The target was ferrous iron transport protein A from a Cloacimonadota bacterium, a member of the FeoA family associated with bacterial iron uptake.

Target sequence: MRNKPLNKGHQHNDNQHHHGQKTIHDLRNGESSEIKDILGGRQFINKAESLGIRKGVKITKVSSQMMHGPVTIKVGQTQIALGHRMANKIIVK

The site lay where a target strand, including T78, Q79, I80 and A81, ran beside a helical surface bearing F44, K47, L51 and M86. The starting minibinder, 87 residues long, approached it mainly with its first strand and second helix.

Starting binder: MKLYEIPEDQIYKIGELFMLVIPKKDKNGNIVRYAFIAKKDEKNKLIRVYEYKWDEKKKRFVFIKEKIVKSEDEMFDYIIKEIKKLQ

Predicted complex (target, then binder):
Amino acid sequence: MRNKPLNKGHQHNDNQHHHGQKTIHDLRNGESSEIKDILGGRQFINKAESLGIRKGVKITKVSSQMMHGPVTIKVGQTQIALGHRMANKIIVK
Amino acid sequence: MKLYEIPEDQIYKIGELFMLVIPKKDKNGNIVRYAFIAKKDEKNKLIRVYEYKWDEKKKRFVFIKEKIVKSEDEMFDYIIKEIKKLQ
């Protein structure tokens, strides 16, 4: 099931977040999962939670715009596109 | 160029930094969608946040206003504040 794409030249500078932590980047289009954790400082986490992004919430990946473009997810009836760096902070099961 | 009206199928393709499309109930119980699109201006180190409202008669997201902020924190604060006003 999991494809192991070694996209040469597509690795982020953020090697640490790939060590066993699945982000919304890793979902296929149409795939649903549950938010496991939200990385970042207190202020970012509070703001994400105000938008419905919180641990335990079911999300669905709608699309990825480009290789390093925004990742669009649906949370309840809200659709949210997060830029590459922000998307790396949203950990899923 | 500032986009004054955006077709529904295009709103999800325009966000660069952050985009949010959120449904809200109006006073009559009708669902009205609002969209926020944030774009980063790397040259000026600014973030431009565009706010839209779904217009059912036009079948378009129609521009409401623009806010210029200097950080992602200010961007989120502005958007969250605006969302609270829509209740």

All structures and binding outcomes described here came from computation, and none was measured. Each round made one swap in the binder and compared it with the reference, the best design up to that point.

Round 1 changed F to Y at position 76, in the second helix, and was expected to hurt binding. The phenylalanine had rested against the target's F44, K47, L51 and M86, and tyrosine kept all but F44. Elsewhere, binder Y12 lost its hydrogen bond to target Q79, and binder L17 lost touch with target G83 and M86. The added hydroxyl probably fitted poorly in this largely nonpolar patch.

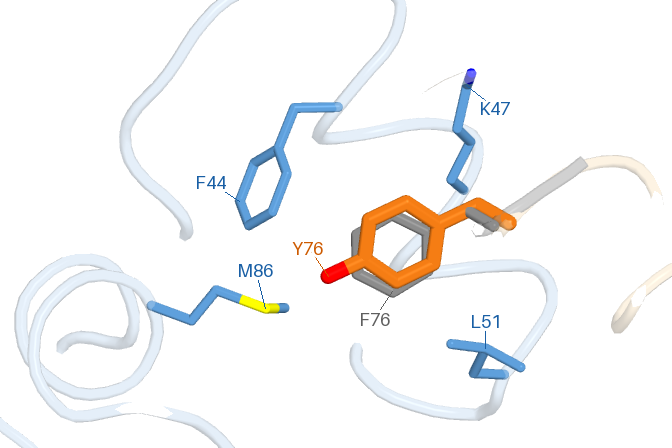
F to Y at position 76 beside target F44, K47, L51 and M86, with the old side chain gray, the new one orange and target residues blue. These views use one predicted model apiece and draw its polar contacts as dashes; the text follows the consensus of the predictions, so the two can differ.

In round 2, V to R at position 21 was expected to hurt badly. This first-strand residue kept its backbone hydrogen bond with target Q79, although binder Y12 stopped leaning on that glutamine. So small a change in contacts did not explain the size of the penalty, though a long, charged side chain may have been hard to accommodate there.

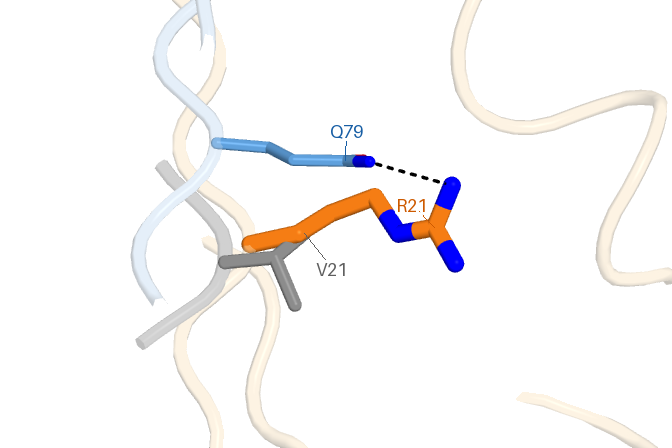
V to R at position 21, with target Q79.

Round 3 tried D in place of L at position 17, also in the first strand, and the swap was expected to do serious harm. Leucine had touched target M86 while its backbone bonded to target G83. With aspartate, the binder could not be placed reliably on the target. A plausible cause was the cost of drawing a charge out of water next to paired backbones.

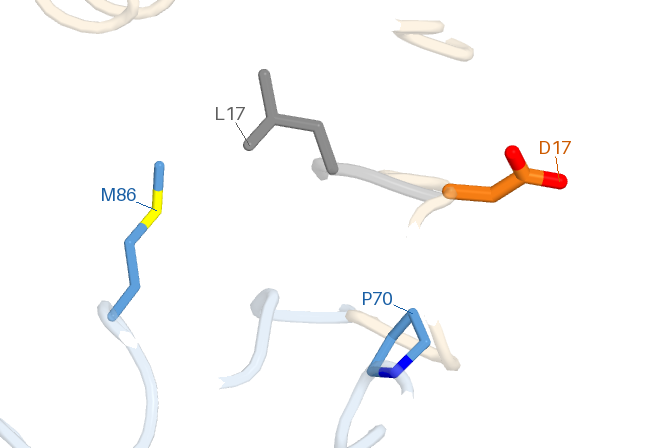
L to D at position 17, with the variant laid onto the earlier design's pose beside target P70 and M86.

E to S at position 72, in round 4, was likewise expected to hurt a great deal. The glutamate, in the second helix, had lain against target M86, whereas serine made no lasting contact. Binder L17 also lost M86, and binder F76 lost target F44. Shortening this side chain seemed to loosen the packing around it.

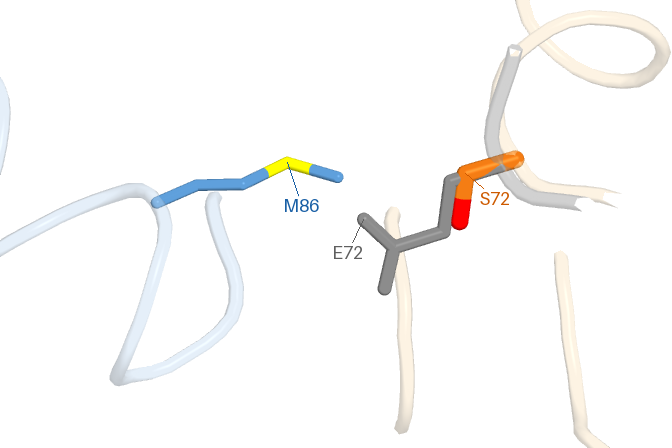
E to S at position 72, with target M86.

Round 5 swapped I to F at position 80 of the binder's second helix, with a large expected loss of binding. Isoleucine had nestled against the target's K47, S50 and L51, but the variant had no dependable bound arrangement. Both residues were hydrophobic, so the size and shape of the ring were the likelier problem.

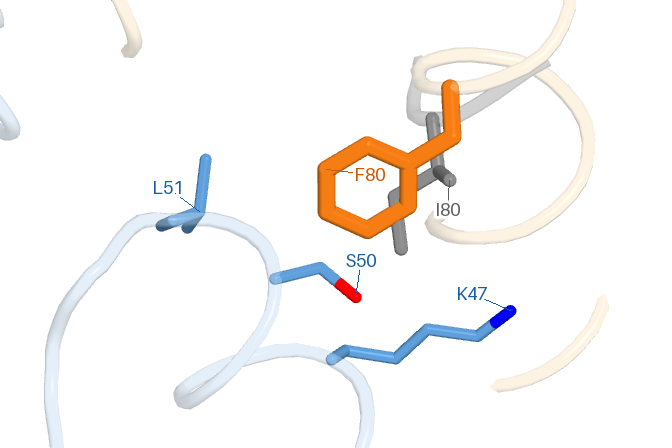
I to F at binder position 80, with target K47, S50 and L51.

For round 6, the swap was M to I at position 19, and it was expected to hurt severely. Methionine had joined the strand pairing through a backbone hydrogen bond to target A81, and had also packed against that residue. The isoleucine variant could not be positioned with confidence. A flexible, unbranched side chain may have fitted where one branched near the backbone could not.

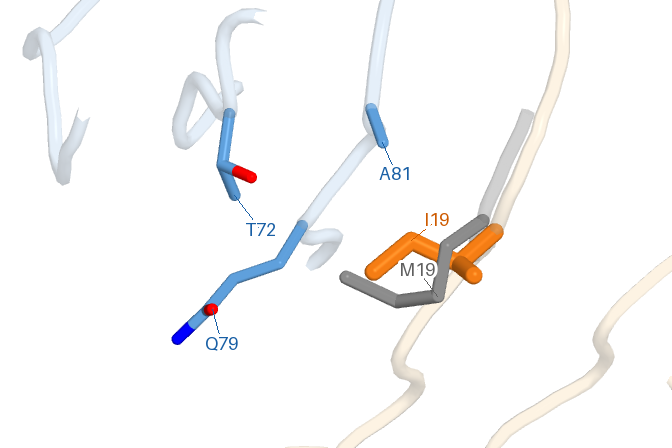
M to I at position 19, with target T72, Q79 and A81.

Round 7 changed E to L at position 16, in the loop before the first strand, and was expected to help. Glutamate had only grazed the target's P70 and G83, while leucine settled against P70. Proline's nonpolar ring probably suited a hydrocarbon neighbor better than a carboxylate. Although binder Y12 no longer packed against target Q79, this design became the reference, and L16 was carried forward.

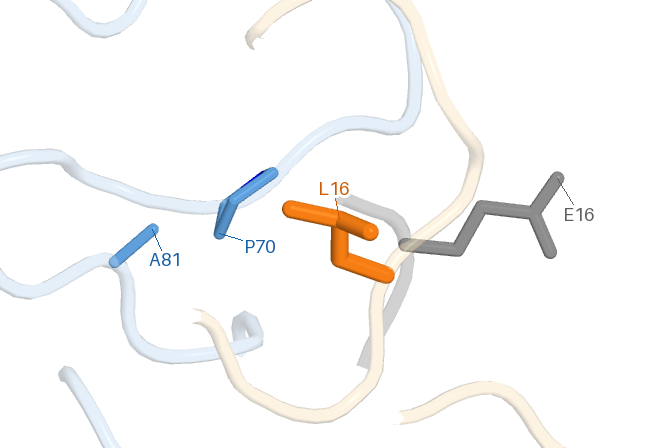
E to L at position 16, with target P70 and A81.

In round 8, I to L at position 11 was expected to make little difference. Neither side chain, in the binder's first helix, held a consistent contact with the target. That fitted a conservative exchange away from the interface, and the reference kept its isoleucine.

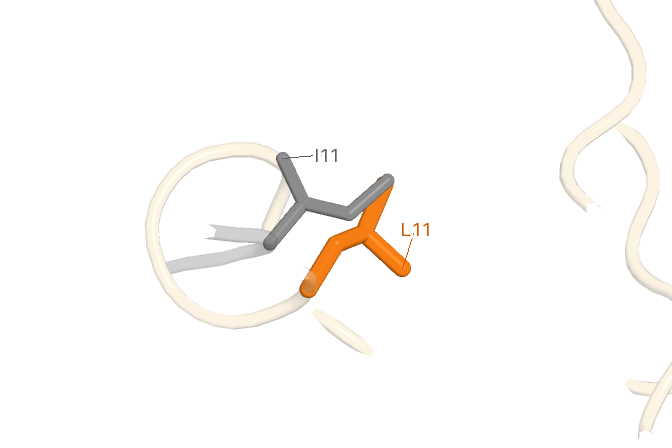
I to L at position 11, with no target residue close enough to be drawn.

Round 9 made the swap F to L at position 76, leaving expected binding about level. Leucine retained the target's F44, K47 and M86 but not L51. New packing appeared between binder Y4 and target Q79, binder F18 and target M86, and binder D77 and target K47. Read alongside the tyrosine result, this suggested that being nonpolar mattered more here than being aromatic. F76 stayed.

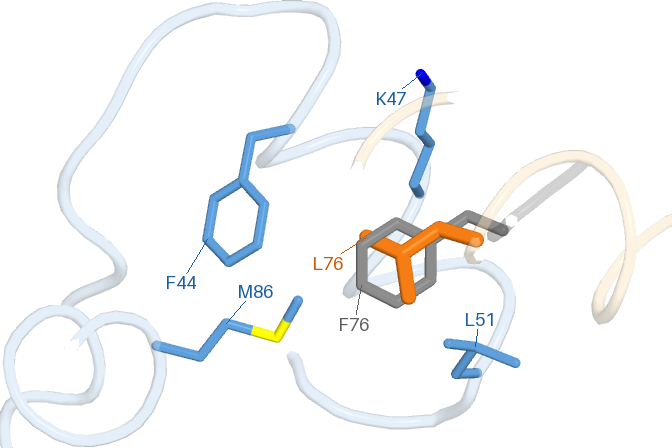
F to L at position 76, with target F44, K47, L51 and M86.

D to E at position 77, in round 10, was expected to hurt. The longer acid in the second helix preserved aspartate's salt bridge to target K47 and added packing against it, but binder D73 lost its backbone hydrogen bond to that lysine. The extra methylene may have disturbed an arrangement shared by both acids, even with the charge unchanged.

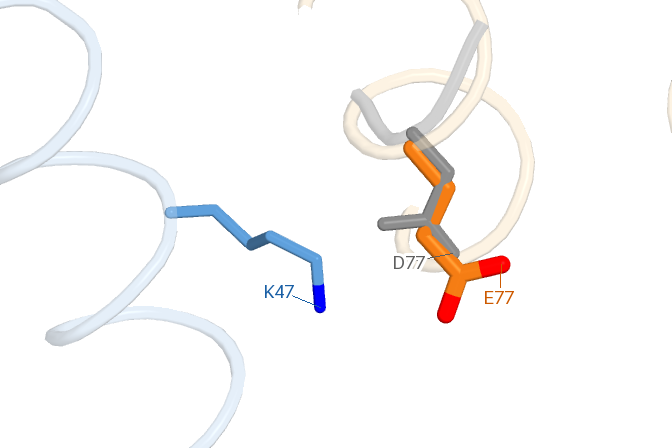
D to E at position 77, with target K47.

Round 11 swapped D to A at position 73, one helical turn away, and this too was expected to hurt. Aspartate had engaged target K47 through a salt bridge and a backbone hydrogen bond, whereas alanine merely brushed it. The acid at binder position 77 was apparently not enough to make up for the missing charge.

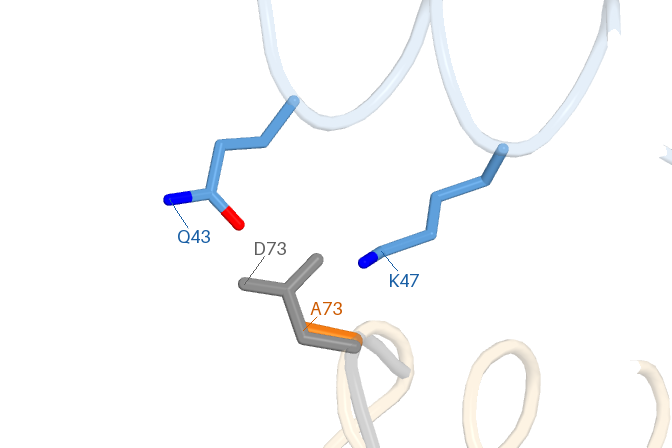
D to A at position 73, with target Q43 and K47.

With V to S at position 21, round 12 was expected neither to help nor to hurt. The backbone bond to target Q79 persisted. Binder E5 gained contact with Q79, and binder R33 formed a hydrogen bond to the backbone of target Q77. Since serine was tolerated and arginine was not, the position seemed to need a compact, uncharged residue more than a hydrophobic one. Valine was retained.

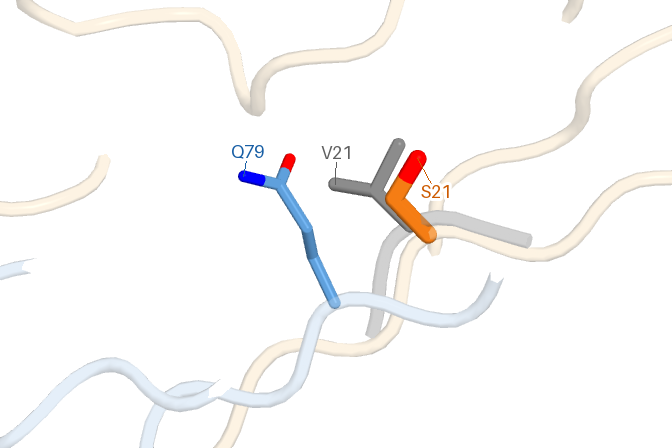
V to S at position 21, with target Q79.

Round 13 changed I to T at binder position 80 and was expected to hurt greatly. In place of isoleucine's packing against the target's K47, S50 and L51, threonine managed only a glancing touch on S50. Binder D73 also lost its salt bridge and hydrogen bond to K47. With a larger ring and a smaller polar residue both faring poorly, this spot appeared to require a closely fitted aliphatic group.

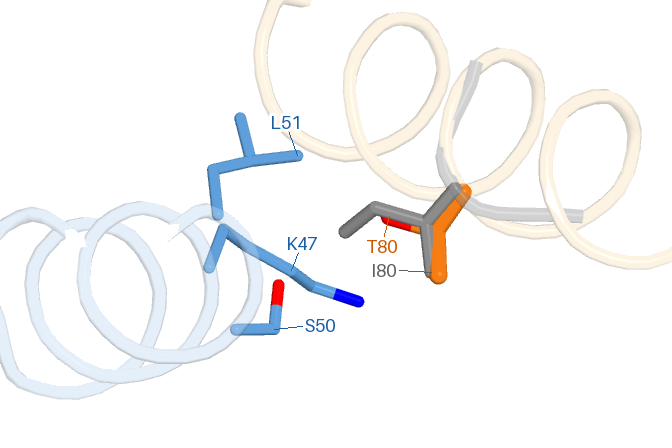
I to T at binder position 80, with target K47, S50 and L51.

A heavy penalty was expected for D to Y at position 73 in round 14. Tyrosine lay against the target's Q43 and K47, and binder Y12 regained its packing with target Q79, but the salt bridge and hydrogen bond from position 73 to K47 were gone. The new packing evidently did not replace the charge pair, and the ring's bulk may explain why it fared worse than alanine.

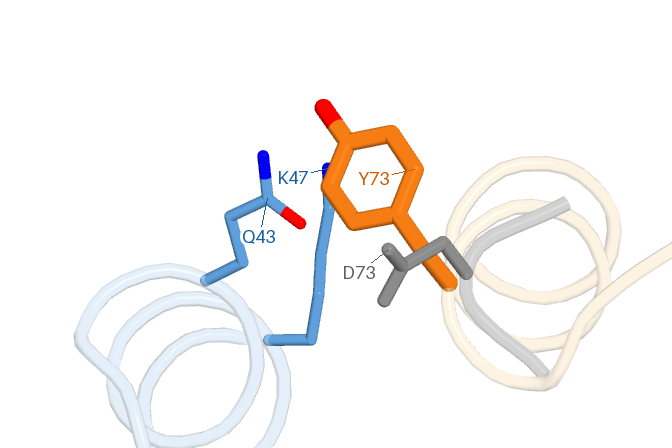
D to Y at position 73, with target Q43 and K47.

Round 15 tried L to I at position 20, in the first strand, a swap expected to help. Isoleucine kept leucine's contacts with the target's T78 and I80 and also reached target L51, while binder M1 picked up target V62. Its branched shape, well suited to strands, probably filled the space between the target's strand and helix more snugly. This became the reference, carrying both L16 and I20.

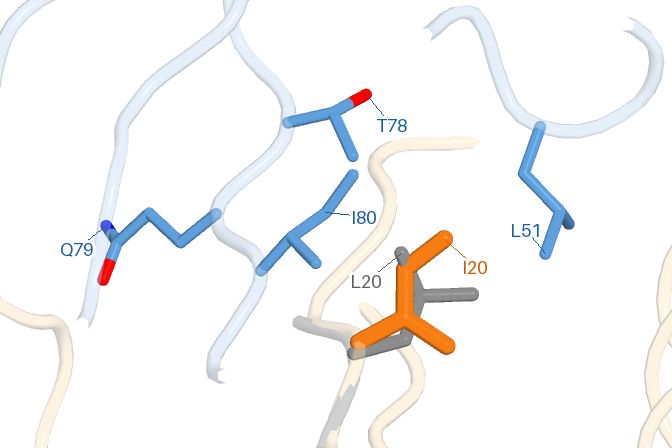
L to I at position 20, with target L51, T78, Q79 and I80.

In round 16, L to V at position 17 left expected binding essentially unchanged. In this reference, leucine's steady link to the target was its backbone hydrogen bond with G83, which valine preserved. The position thus seemed to accept nonpolar side chains of different sizes, though not aspartate. Leucine remained.

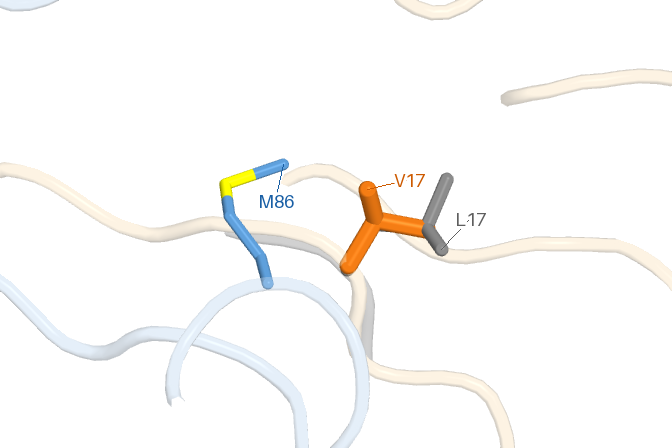
L to V at position 17, with target M86.

Round 17 swapped E to W at position 72 and was expected to hurt considerably. In the reference, the glutamate now formed a salt bridge with target R85. Tryptophan traded that for packing against target M86, which binder F18 also gained, while binder M1 lost target V62. Given that serine had also done badly, glutamate's combination of reach and negative charge looked important.

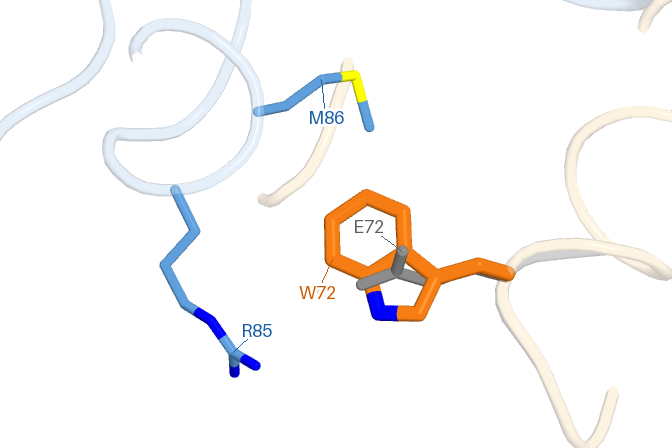
E to W at position 72, with target R85 and M86.

I to S at position 20, in round 18, brought a steep expected drop in binding. Isoleucine's packing against the target's L51, T78 and I80 gave way to faint contact with T78, Q79 and I80, and binder M1 lost target V62. The small polar residue presumably left unfilled a hydrophobic space that leucine and isoleucine had both occupied.

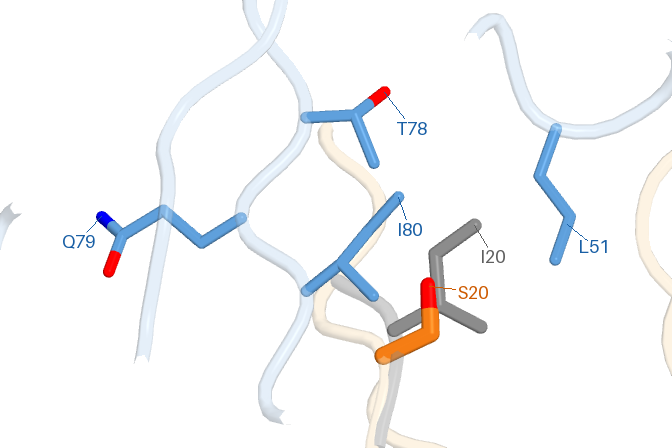
I to S at position 20, with target L51, T78, Q79 and I80.

Round 19 changed L to F at position 3, in the N-terminal loop, with no appreciable effect expected. Leucine had touched target V62, but phenylalanine found no stable partner, and binder M1 lost V62 as well. These peripheral contacts appeared to contribute little, and the swap was not kept.

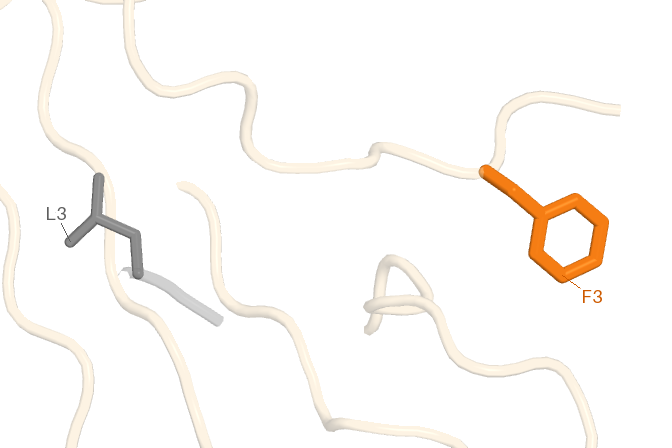
L to F at position 3, with the old binder laid onto the new pose and no target residue close enough to be drawn.

The best design overall came from round 15 and combined E to L at position 16 with L to I at position 20. Its interface was predicted with confidence, and it was expected to bind far better than the starting design.

Final binder: MKLYEIPEDQIYKIGLLFMIVIPKKDKNGNIVRYAFIAKKDEKNKLIRVYEYKWDEKKKRFVFIKEKIVKSEDEMFDYIIKEIKKLQ

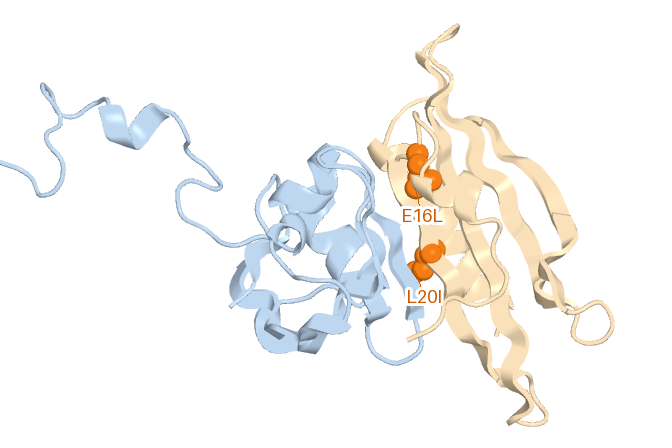
The final complex, with the target pale blue, the binder pale orange and the side chains that differ from the start shown as orange spheres.

For this target, the predictions favored a binder strand whose backbone at positions 17, 19 and 21 paired with the target's G83, A81 and Q79. They favored leucine or valine at 17, methionine at 19, and a compact, uncharged residue at 21. Beside that pairing, they preferred leucine at 16 against target P70, and isoleucine at 20 against the target's L51, T78 and I80. Binder F18 shared that hydrophobic surface but was never varied.

On the binder's helix, the predictions favored phenylalanine or leucine at 76 and isoleucine at 80 for the patch around the target's F44, K47 and L51. They also favored aspartates at 73 and 77 for target K47, and glutamate at 72 for target R85. They argued against charge at 17 or 21, isoleucine at 19, small polar residues at 20 or 80, and larger side chains at 76, 77 or 80. Above all, they argued against giving up the acids at 72 and 73 for aromatic packing.